Student: The target is the flagellar transcriptional regulator FlhC from Verminephrobacter eiseniae.

Target sequence: MSTNVAKARVKSVLNESRQIERAAVLIRMGARMQVLESETTLSYERLIRLYKEIAGKSPSKGQLPFSTDWFLTWQENIHSSLFLNIYEYLSKGLDLDAVELLIRAYRLYDEQVTTTAIAPLLSFTRAWRLVKFVDAGMLTRTRCARCGGQFVTELYESRHFICGLCHPPARAGKSRVAGALMLH

Starting nanobody: EVQLVESGGGLVQPGGSLRLSCAASGFDLFSGYAIGWVRRAPGKGEELVAYIQPFFGSTWYADSVKGRFTISADISKNTAYLQMNSLRVEDTAVYYCARGYLNIRSASGLDYWGQGTLVTVSS

Backbone model:
């Protein structure tokens, strides 16, 4: 009885410390409260206090307006696919916890995009939402029939799917698309 | 310092096979860069033969080699490969490994080049 309570308390203290550190990392990455509540075991009140300490302000209110359609829009799809391919590559490691995997994949995505002087279109919260949509079976990766590369799509996409790198929209070259395609 | 080192060239009979290797150092192959193979035959210009972009798993092949050549990458060894099957005399060239960004479409988009490895297809 007492031995089990003492072990549970020690594990709870160590686990709380890990949860606080995890929440702090997520806050610094710009995660919204919905991410913090989903990926930590800290109480809502603890998260609000921690957020204010780290960010110097209260977290944003309101629901997340992220639909699956956002990840299917041309430039957003390319960025989402880049991130998800990194995430899936890293996930083949057996010892990575899901939150650490998300953090590491997003950092690599951000680094790759910013090295080419292109602003990342995918926020950390959107990257988290994308993984949740894939886990829920609402989005998947599909191979392009032209290049064989994997891109985020709806389920049951045609075997004739052509990605936005192989077939950009007709208006792509007339606006900011030229800047985006200069990721090269 | 970015470096690409080719190996695996040699003399082979028509219909034979070779596997070229491109060992990369100074950057990770699992990156925003693509790795391409360019060949230069006597009296001919440079021809982009194939490329791979590991982030998407995208590959591309010139029509002259499609169905005969396969490009791949082993991220753990930081090495790209070009498997060349059903070789023909016209495949004789110096083969260069080179690095570029996501949209390799020609040899002019490549920033770092290896030293080249000679492939000779002859009876």
């Amino acid at each position: 009885m007492s031995t089990n309570v003492a072990k549970a308390r020690v594990k709870s203290v160590l686990n709380e410390s890990r949860q606080i550190e995890r929440a702090a990392v997520l806050i610094r990455m710009g995660a919204r409260m919905q991410v913090l509540e989903s990926e930590t075991t800290l109480s809502y009140e603890r998260l609000i206090r921690l957020y204010k300490e780290i960010a110097g302000k209260s977290p944003s209110k309101g629901q997340l307006p992220f639909s699956t359609d956002w990840f299917l829009t041309w430039q957003e799809n390319i960025h989402s696919s880049l991130f998800l391919n990194i995430y899936e590559y890293l996930s083949k490691g057996l010892d990575l916890d899901a939150v650490e995997l998300l953090i590491r994949a997003y950092r690599l995505y951000d680094e790759q995009v910013t090295t080419t002087a292109i602003a990342p279109l995918l926020s950390f919260t959107r990257a988290w939402r994308l993984v949740k949509f894939v886990d829920a079976g609402m989005l998947t990766r599909t191979r392009c029939a032209r290049c064989g590369g994997q891109f985020v799509t709806e389920l049951y996409e045609s075997r004739h799917f052509i990605c936005g790198l192989c077939h950009p929209p007709a208006r792509a070259g007339k606006s900011r698309v030229a800047g985006a395609l200069m990721l090269h | 310092e970015v470096q690409l080192v080719e190996s695996g060239g040699g003399l082979v009979q028509p219909g034979g096979s070779l596997r070229l290797s491109c060992a990369a150092s100074g950057f990770d192959l699992f990156s925003g860069y693509a790795i391409g193979w360019v060949r230069r035959a006597p009296g001919k210009g440079e021809e982009l033969v194939a490329y791979i972009q590991p982030f998407f798993g995208s590959t591309w092949y010139a029509d002259s080699v499609k169905g005969r050549f396969t490009i791949s990458a082993d991220i753990s060894k930081n090495t790209a490969y070009l498997q060349m099957n059903s070789l023909r005399v016209e495949d004789t060239a110096v083969y260069y490994c080179a690095r570029g960004y996501l949209n390799i479409r020609s040899a002019s988009g490549l920033d770092y080049w290896g030293q080249g490895t000679l492939v000779t297809v002859s009876s």

Tutor: Every structure and outcome here reflects a computed picture of the interface, with nothing measured in a laboratory.

Student: Numbering each chain sequentially, the first trial is T59W+Y101A in the binder. What happens?

Tutor: T59 in CDR2 shares a backbone hydrogen bond with target C147, and Y101 in CDR3 rests on target T116 and L183. The ranking is essentially unchanged, so the starting design remains the reference. W59 keeps the bond and adds contact with C147, while A101 gives up T116. The effects may cancel.

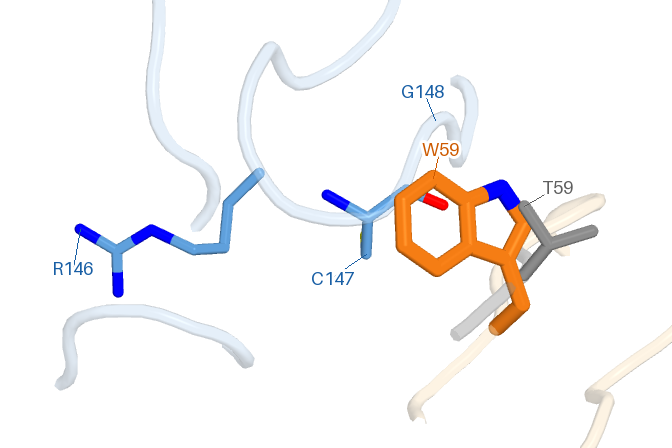
T59W beside target R146, C147 and G148, with the old side chain gray, the new one orange and target residues blue. Each close-up shows one of several predicted models, with close polar atoms joined by dashes; the description keeps to bonds found in a majority of the models.

Student: What about F30N+S31T in CDR1?

Tutor: F30 lies against target I86 and Y89, while S31 grazes target Q112. The pair ranks worse. No reliable pose emerges, though polar asparagine is plausibly a poor partner for that hydrophobic patch.

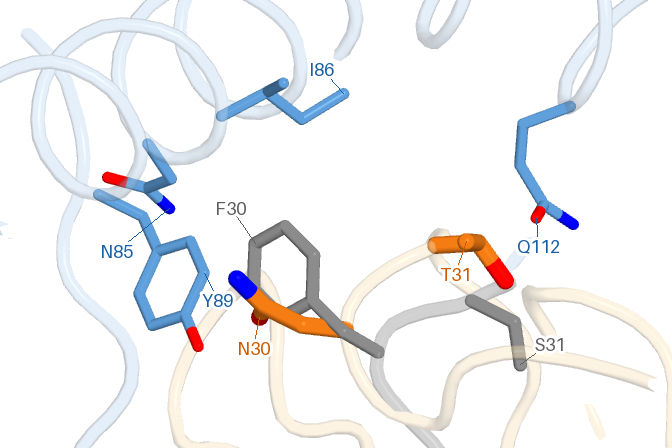
F30N+S31T with target N85, I86, Y89 and Q112.

Student: And S31T+F56Q?

Tutor: S31 skims target Q112. F56 in CDR2 nestles among target S81, L82, F151 and L165, its backbone bonded to that of target Q150. This is a predicted loss. The binder's placement becomes uncertain, perhaps because glutamine suits those largely nonpolar surroundings badly.

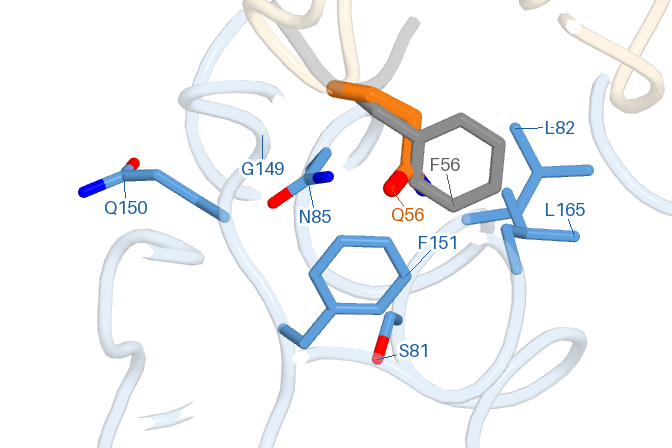
F56Q with target S81, L82, N85, Q150, F151 and L165.

Student: What does F30M do alone?

Tutor: It replaces the ring lying on target I86 and Y89, and the modelled interface deteriorates. There is no dependable pose to inspect, but a flexible hydrophobic chain apparently cannot stand in for the flat ring.

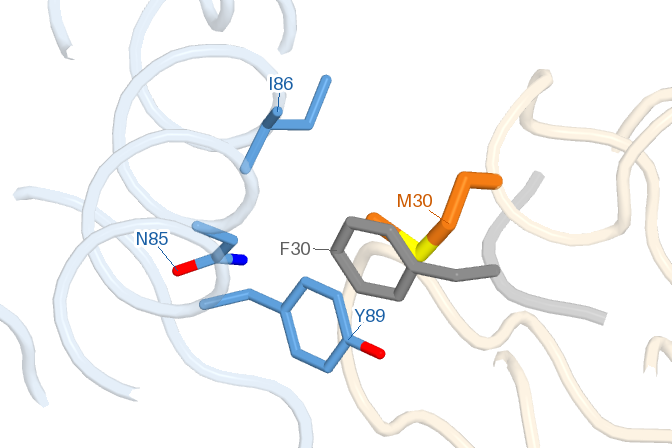
F30M near target N85, I86 and Y89.

Student: How does S58A+L110I fare?

Tutor: S58 in CDR2 touches target C147, while L110 in CDR3 has no lasting contact. The design ranks better and becomes the reference. A58 still meets C147, and I110 stays uninvolved. The pose shifts: binder Y101 reaches target I118 and binder L102 reaches target L165, while binder F30 leaves target I86 and framework I75 leaves target Y89. The new CDR3 packing may help, but neither edit can be credited separately.

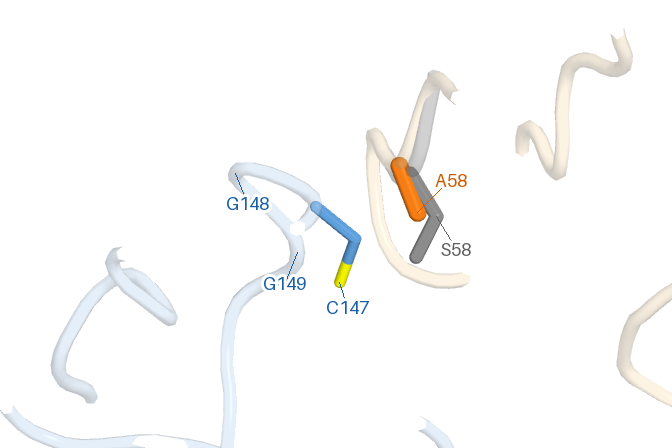
S58A beside target C147, G148 and G149.

Student: What comes of F55T+F56L?

Tutor: F55 in CDR2 contacts target L82, I86 and Q112, with a backbone hydrogen bond to target N85. F56 occupies the site around target L82, F151 and L165. The predicted gain is large, making this the reference. T55 retains L82 and I86, while L56 keeps target S81, L82, F151 and the Q150 bond. The binder resettles, its F30 regaining target I86 and bonding through its backbone to target Q112, and its Y33 bonding to target T115. Together, the smaller side chains probably seat better against the target helix.

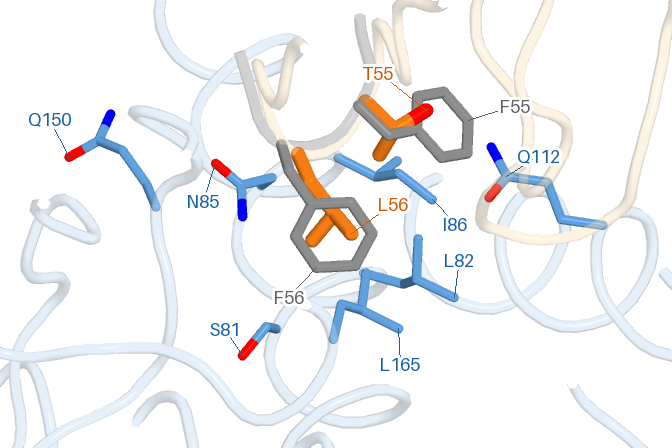
F55T+F56L with target S81, L82, N85, I86, Q112, Q150 and L165.

Student: And T55L+Y101V?

Tutor: T55 sits on target L82 and I86, and Y101 on target T116 and I118. The predicted effect is negative. L55 adds target N85, while V101 trades T116 for target L181. In the shifted pose, binder F30 loses its bond to target Q112, and binder Y33 switches its bond to the backbone of target T115. Losing the tyrosine's broad surface may matter, though either edit could contribute.

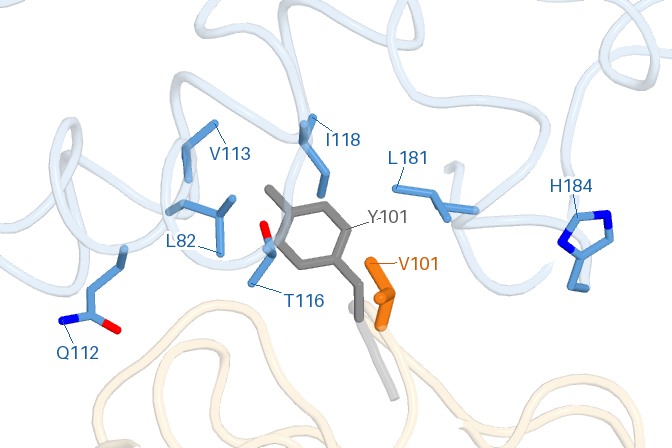
Y101V with target residues including T116, I118 and L181.

Student: What about S31T by itself?

Tutor: In the reference, S31 leans on target Q112. The modelled interface improves slightly, and the edit is carried forward. T31 touches the same residue in a shifted pose, so the contacts offer no clear explanation. The result hints that its earlier partners, F30N and F56Q, caused those losses, although the background differed.

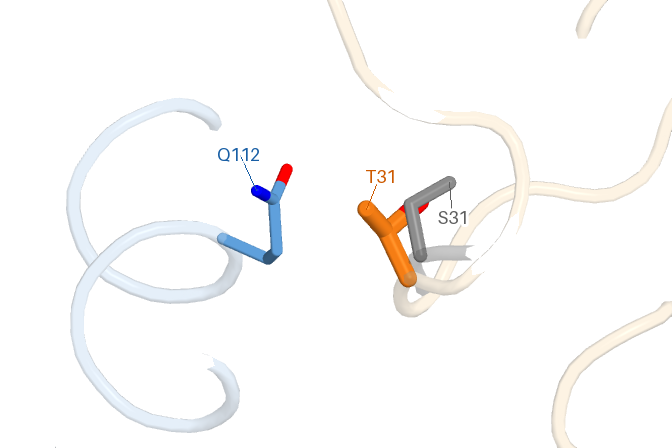
S31T beside target Q112.

Student: How does Y101N+L102R turn out?

Tutor: Y101 covers target T116 and I118, and L102 meets target I78 and L165. The design ranks worse. The binder moves, leaving N101 with only glancing contacts and R102 packed against and backbone-bonded to target A180. Binder T31 and Y33 lose packing, and binder R105 loses its hydrogen bond to the backbone of target L165. Polar replacements seem ill suited to these mostly hydrophobic sites.

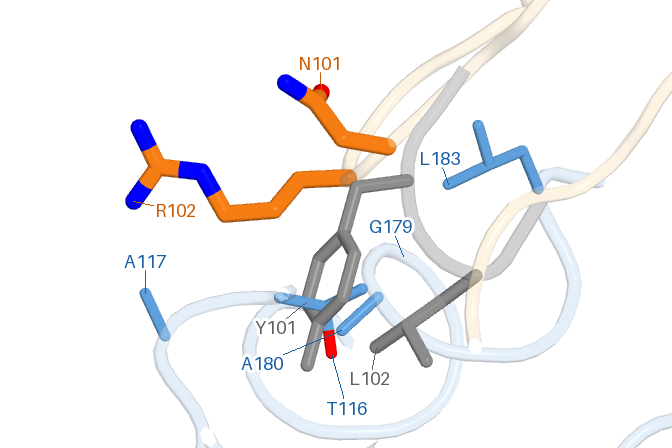
Y101N+L102R with target T116, A117, G179, A180 and L183, the old binder overlaid on the new pose.

Student: What happens with G32M+Y101Q?

Tutor: G32 in CDR1 only brushes target L82 and Q112, while Y101 spans target T116 and I118. The result is a predicted loss. M32 reaches target V113, T116 and I118, and Q101 bonds to target H184 and the T116 backbone, but binder T31 leaves target Q112. Methionine may be an inadequate substitute for the ring on that patch.

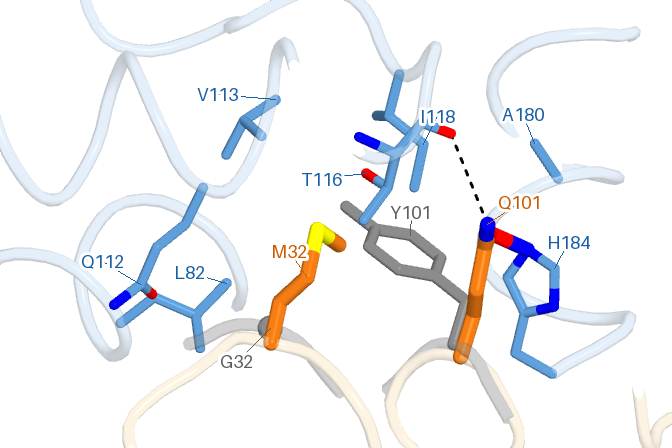
G32M+Y101Q with target L82, Q112, V113, T116, I118 and H184.

Student: And T55Y?

Tutor: T55 is tucked against target L82 and I86. The modelled interface deteriorates sharply, and no trustworthy pose remains. A bulky ring probably crowds this helix face, consistent with the gain when binder F55 and F56 both shrank.

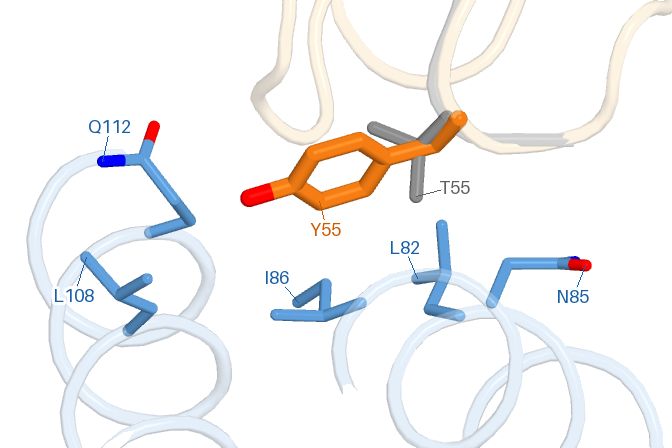
T55Y with target L82, N85, I86, L108 and Q112.

Student: What does Y33F+T55L do?

Tutor: Y33 in CDR1 rests on target T116, and T55 on target L82 and I86. The predicted effect is about neutral, so the reference stays. Both replacements keep those contacts, and L55 adds target N85. Elsewhere, binder N103 and R105 gain target L183, while binder F30 loses I86 and R105 its bond to target L165. Leucine looks tolerable here, which points toward Y101V in the earlier T55L+Y101V loss.

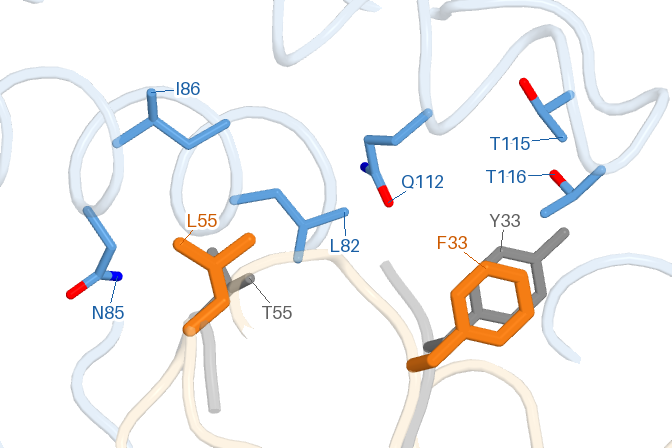
Y33F+T55L with target L82, N85, I86, Q112, T115 and T116.

Student: How about Y33S?

Tutor: This removes the ring touching target T116, and the design ranks worse. S33 makes no sustained contact, and binder L102 exchanges target I78 and L165 for L183. Set beside the phenylalanine variant, this suggests the ring matters more than the hydroxyl.

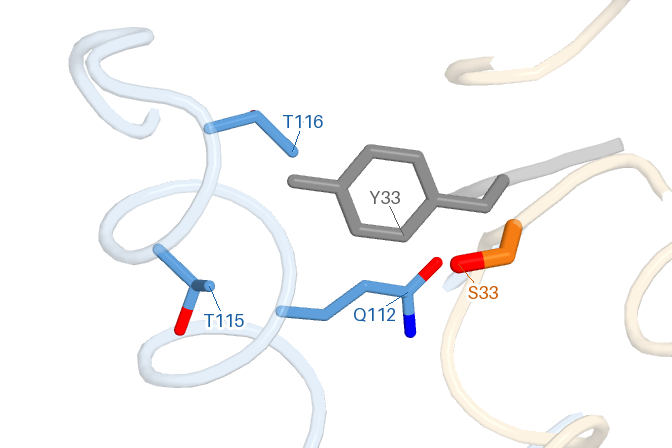
Y33S near target Q112, T115 and T116.

Student: And Y33F+R105G?

Tutor: Y33 contacts target T116, and R105 in CDR3 bonds to the backbone of target L165. The predicted effect is negative. F33 now just grazes target T115, and G105 has no stable partner. Binder Y101 and L102 lose target I118 and L165 respectively. Since Y33F was tolerated in another pairing, glycine may be loosening CDR3.

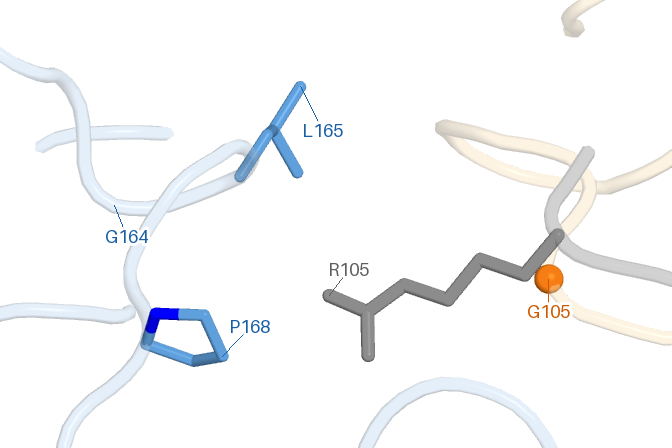
R105G near target G164, L165 and P168.

Student: What comes of L102W?

Tutor: L102 bridges target I78 and L165. The edit brings a predicted loss. W102 keeps I78 and reaches target L82, V113 and I118, but leaves L165. Binder T31, Y33 and Y101 each lose packing, so the large indole probably gains its contacts at their expense.

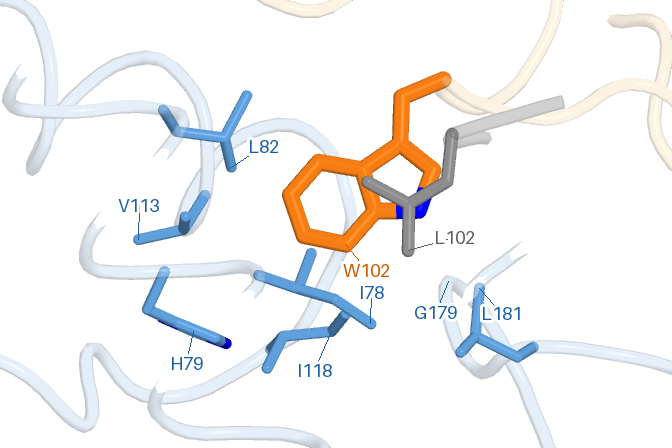
L102W with target residues including I78, L82, V113 and I118.

Student: How does F30I+N103P fare?

Tutor: F30 lies on target I86 and Y89, while N103 in CDR3 hardly reaches target L165. The modelled interface deteriorates. I30 keeps both partners and P103 meets target L183, but the pose shifts, taking binder Y33 and Y101 off target T116, and Y101 off target I118. Proline may distort the loop, or branched isoleucine may alter the seating.

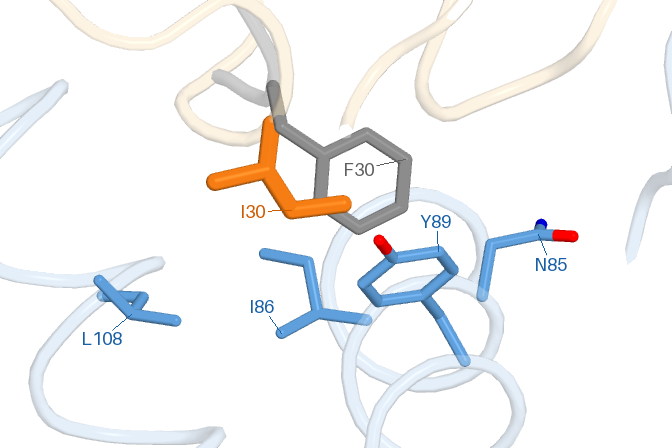
F30I with target N85, I86, Y89 and L108.

Student: What about T55H+L102N?

Tutor: T55 touches target L82 and I86, and L102 touches target I78 and L165. The pair ranks far worse. The binder cannot be placed with confidence. A ring at position 55 and a polar residue at 102 both echo earlier losses, so each may contribute.

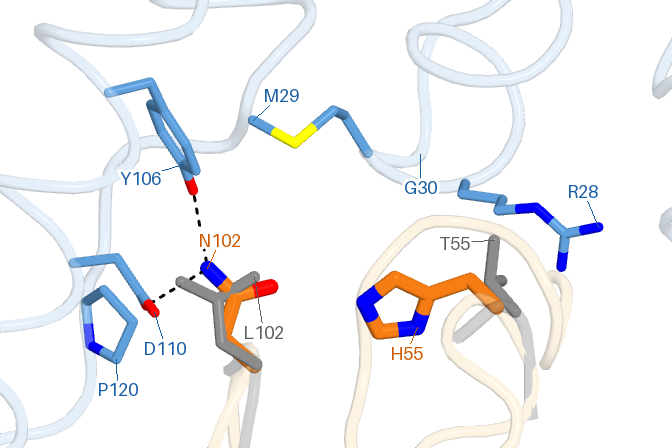
T55H+L102N with target R28, M29, G30, Y106, D110 and P120, the old binder overlaid on the new pose.

Student: Which design is best overall?

Tutor: The one carrying S31T+F55T+F56L+S58A+L110I. It ranks far better than the start, with a confidently predicted interface.

Its sequence: EVQLVESGGGLVQPGGSLRLSCAASGFDLFTGYAIGWVRRAPGKGEELVAYIQPTLGATWYADSVKGRFTISADISKNTAYLQMNSLRVEDTAVYYCARGYLNIRSASGIDYWGQGTLVTVSS

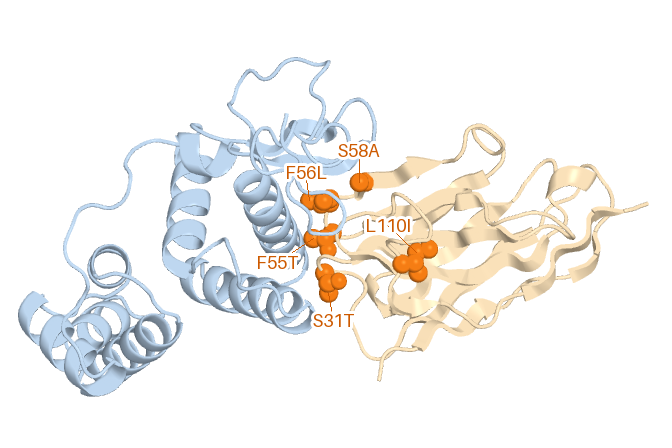
The whole final complex, with the target pale blue, the binder pale orange and side chains that differ from the start as orange spheres.

Student: So what does this target want from a binder?

Tutor: The predictions favor a compact CDR2, with threonine at 55 against target L82 and I86, and leucine at 56 against target S81, L82 and F151. That pair gives the largest predicted gain. Binder A58 sits on target C147, while the backbones of binder L56 and T59 bond to those of target Q150 and C147.

In CDR1, they favor phenylalanine at 30 on target I86 and Y89, an aromatic ring at 33 on target T116 and, slightly, threonine at 31 on target Q112. In CDR3, they favor tyrosine at 101 on target T116 and I118, leucine at 102 between target I78 and L165, and arginine at 105 reaching the L165 backbone.

They disfavor rings at binder position 55, polar residues at 30, 56 or 102, serine at 33, tryptophan at 102, proline at 103 and glycine at 105, though several of these lessons rest on paired edits. New contacts with the target's C-terminal tail do not appear to repay lost packing around target I78, T116, I118 and L165.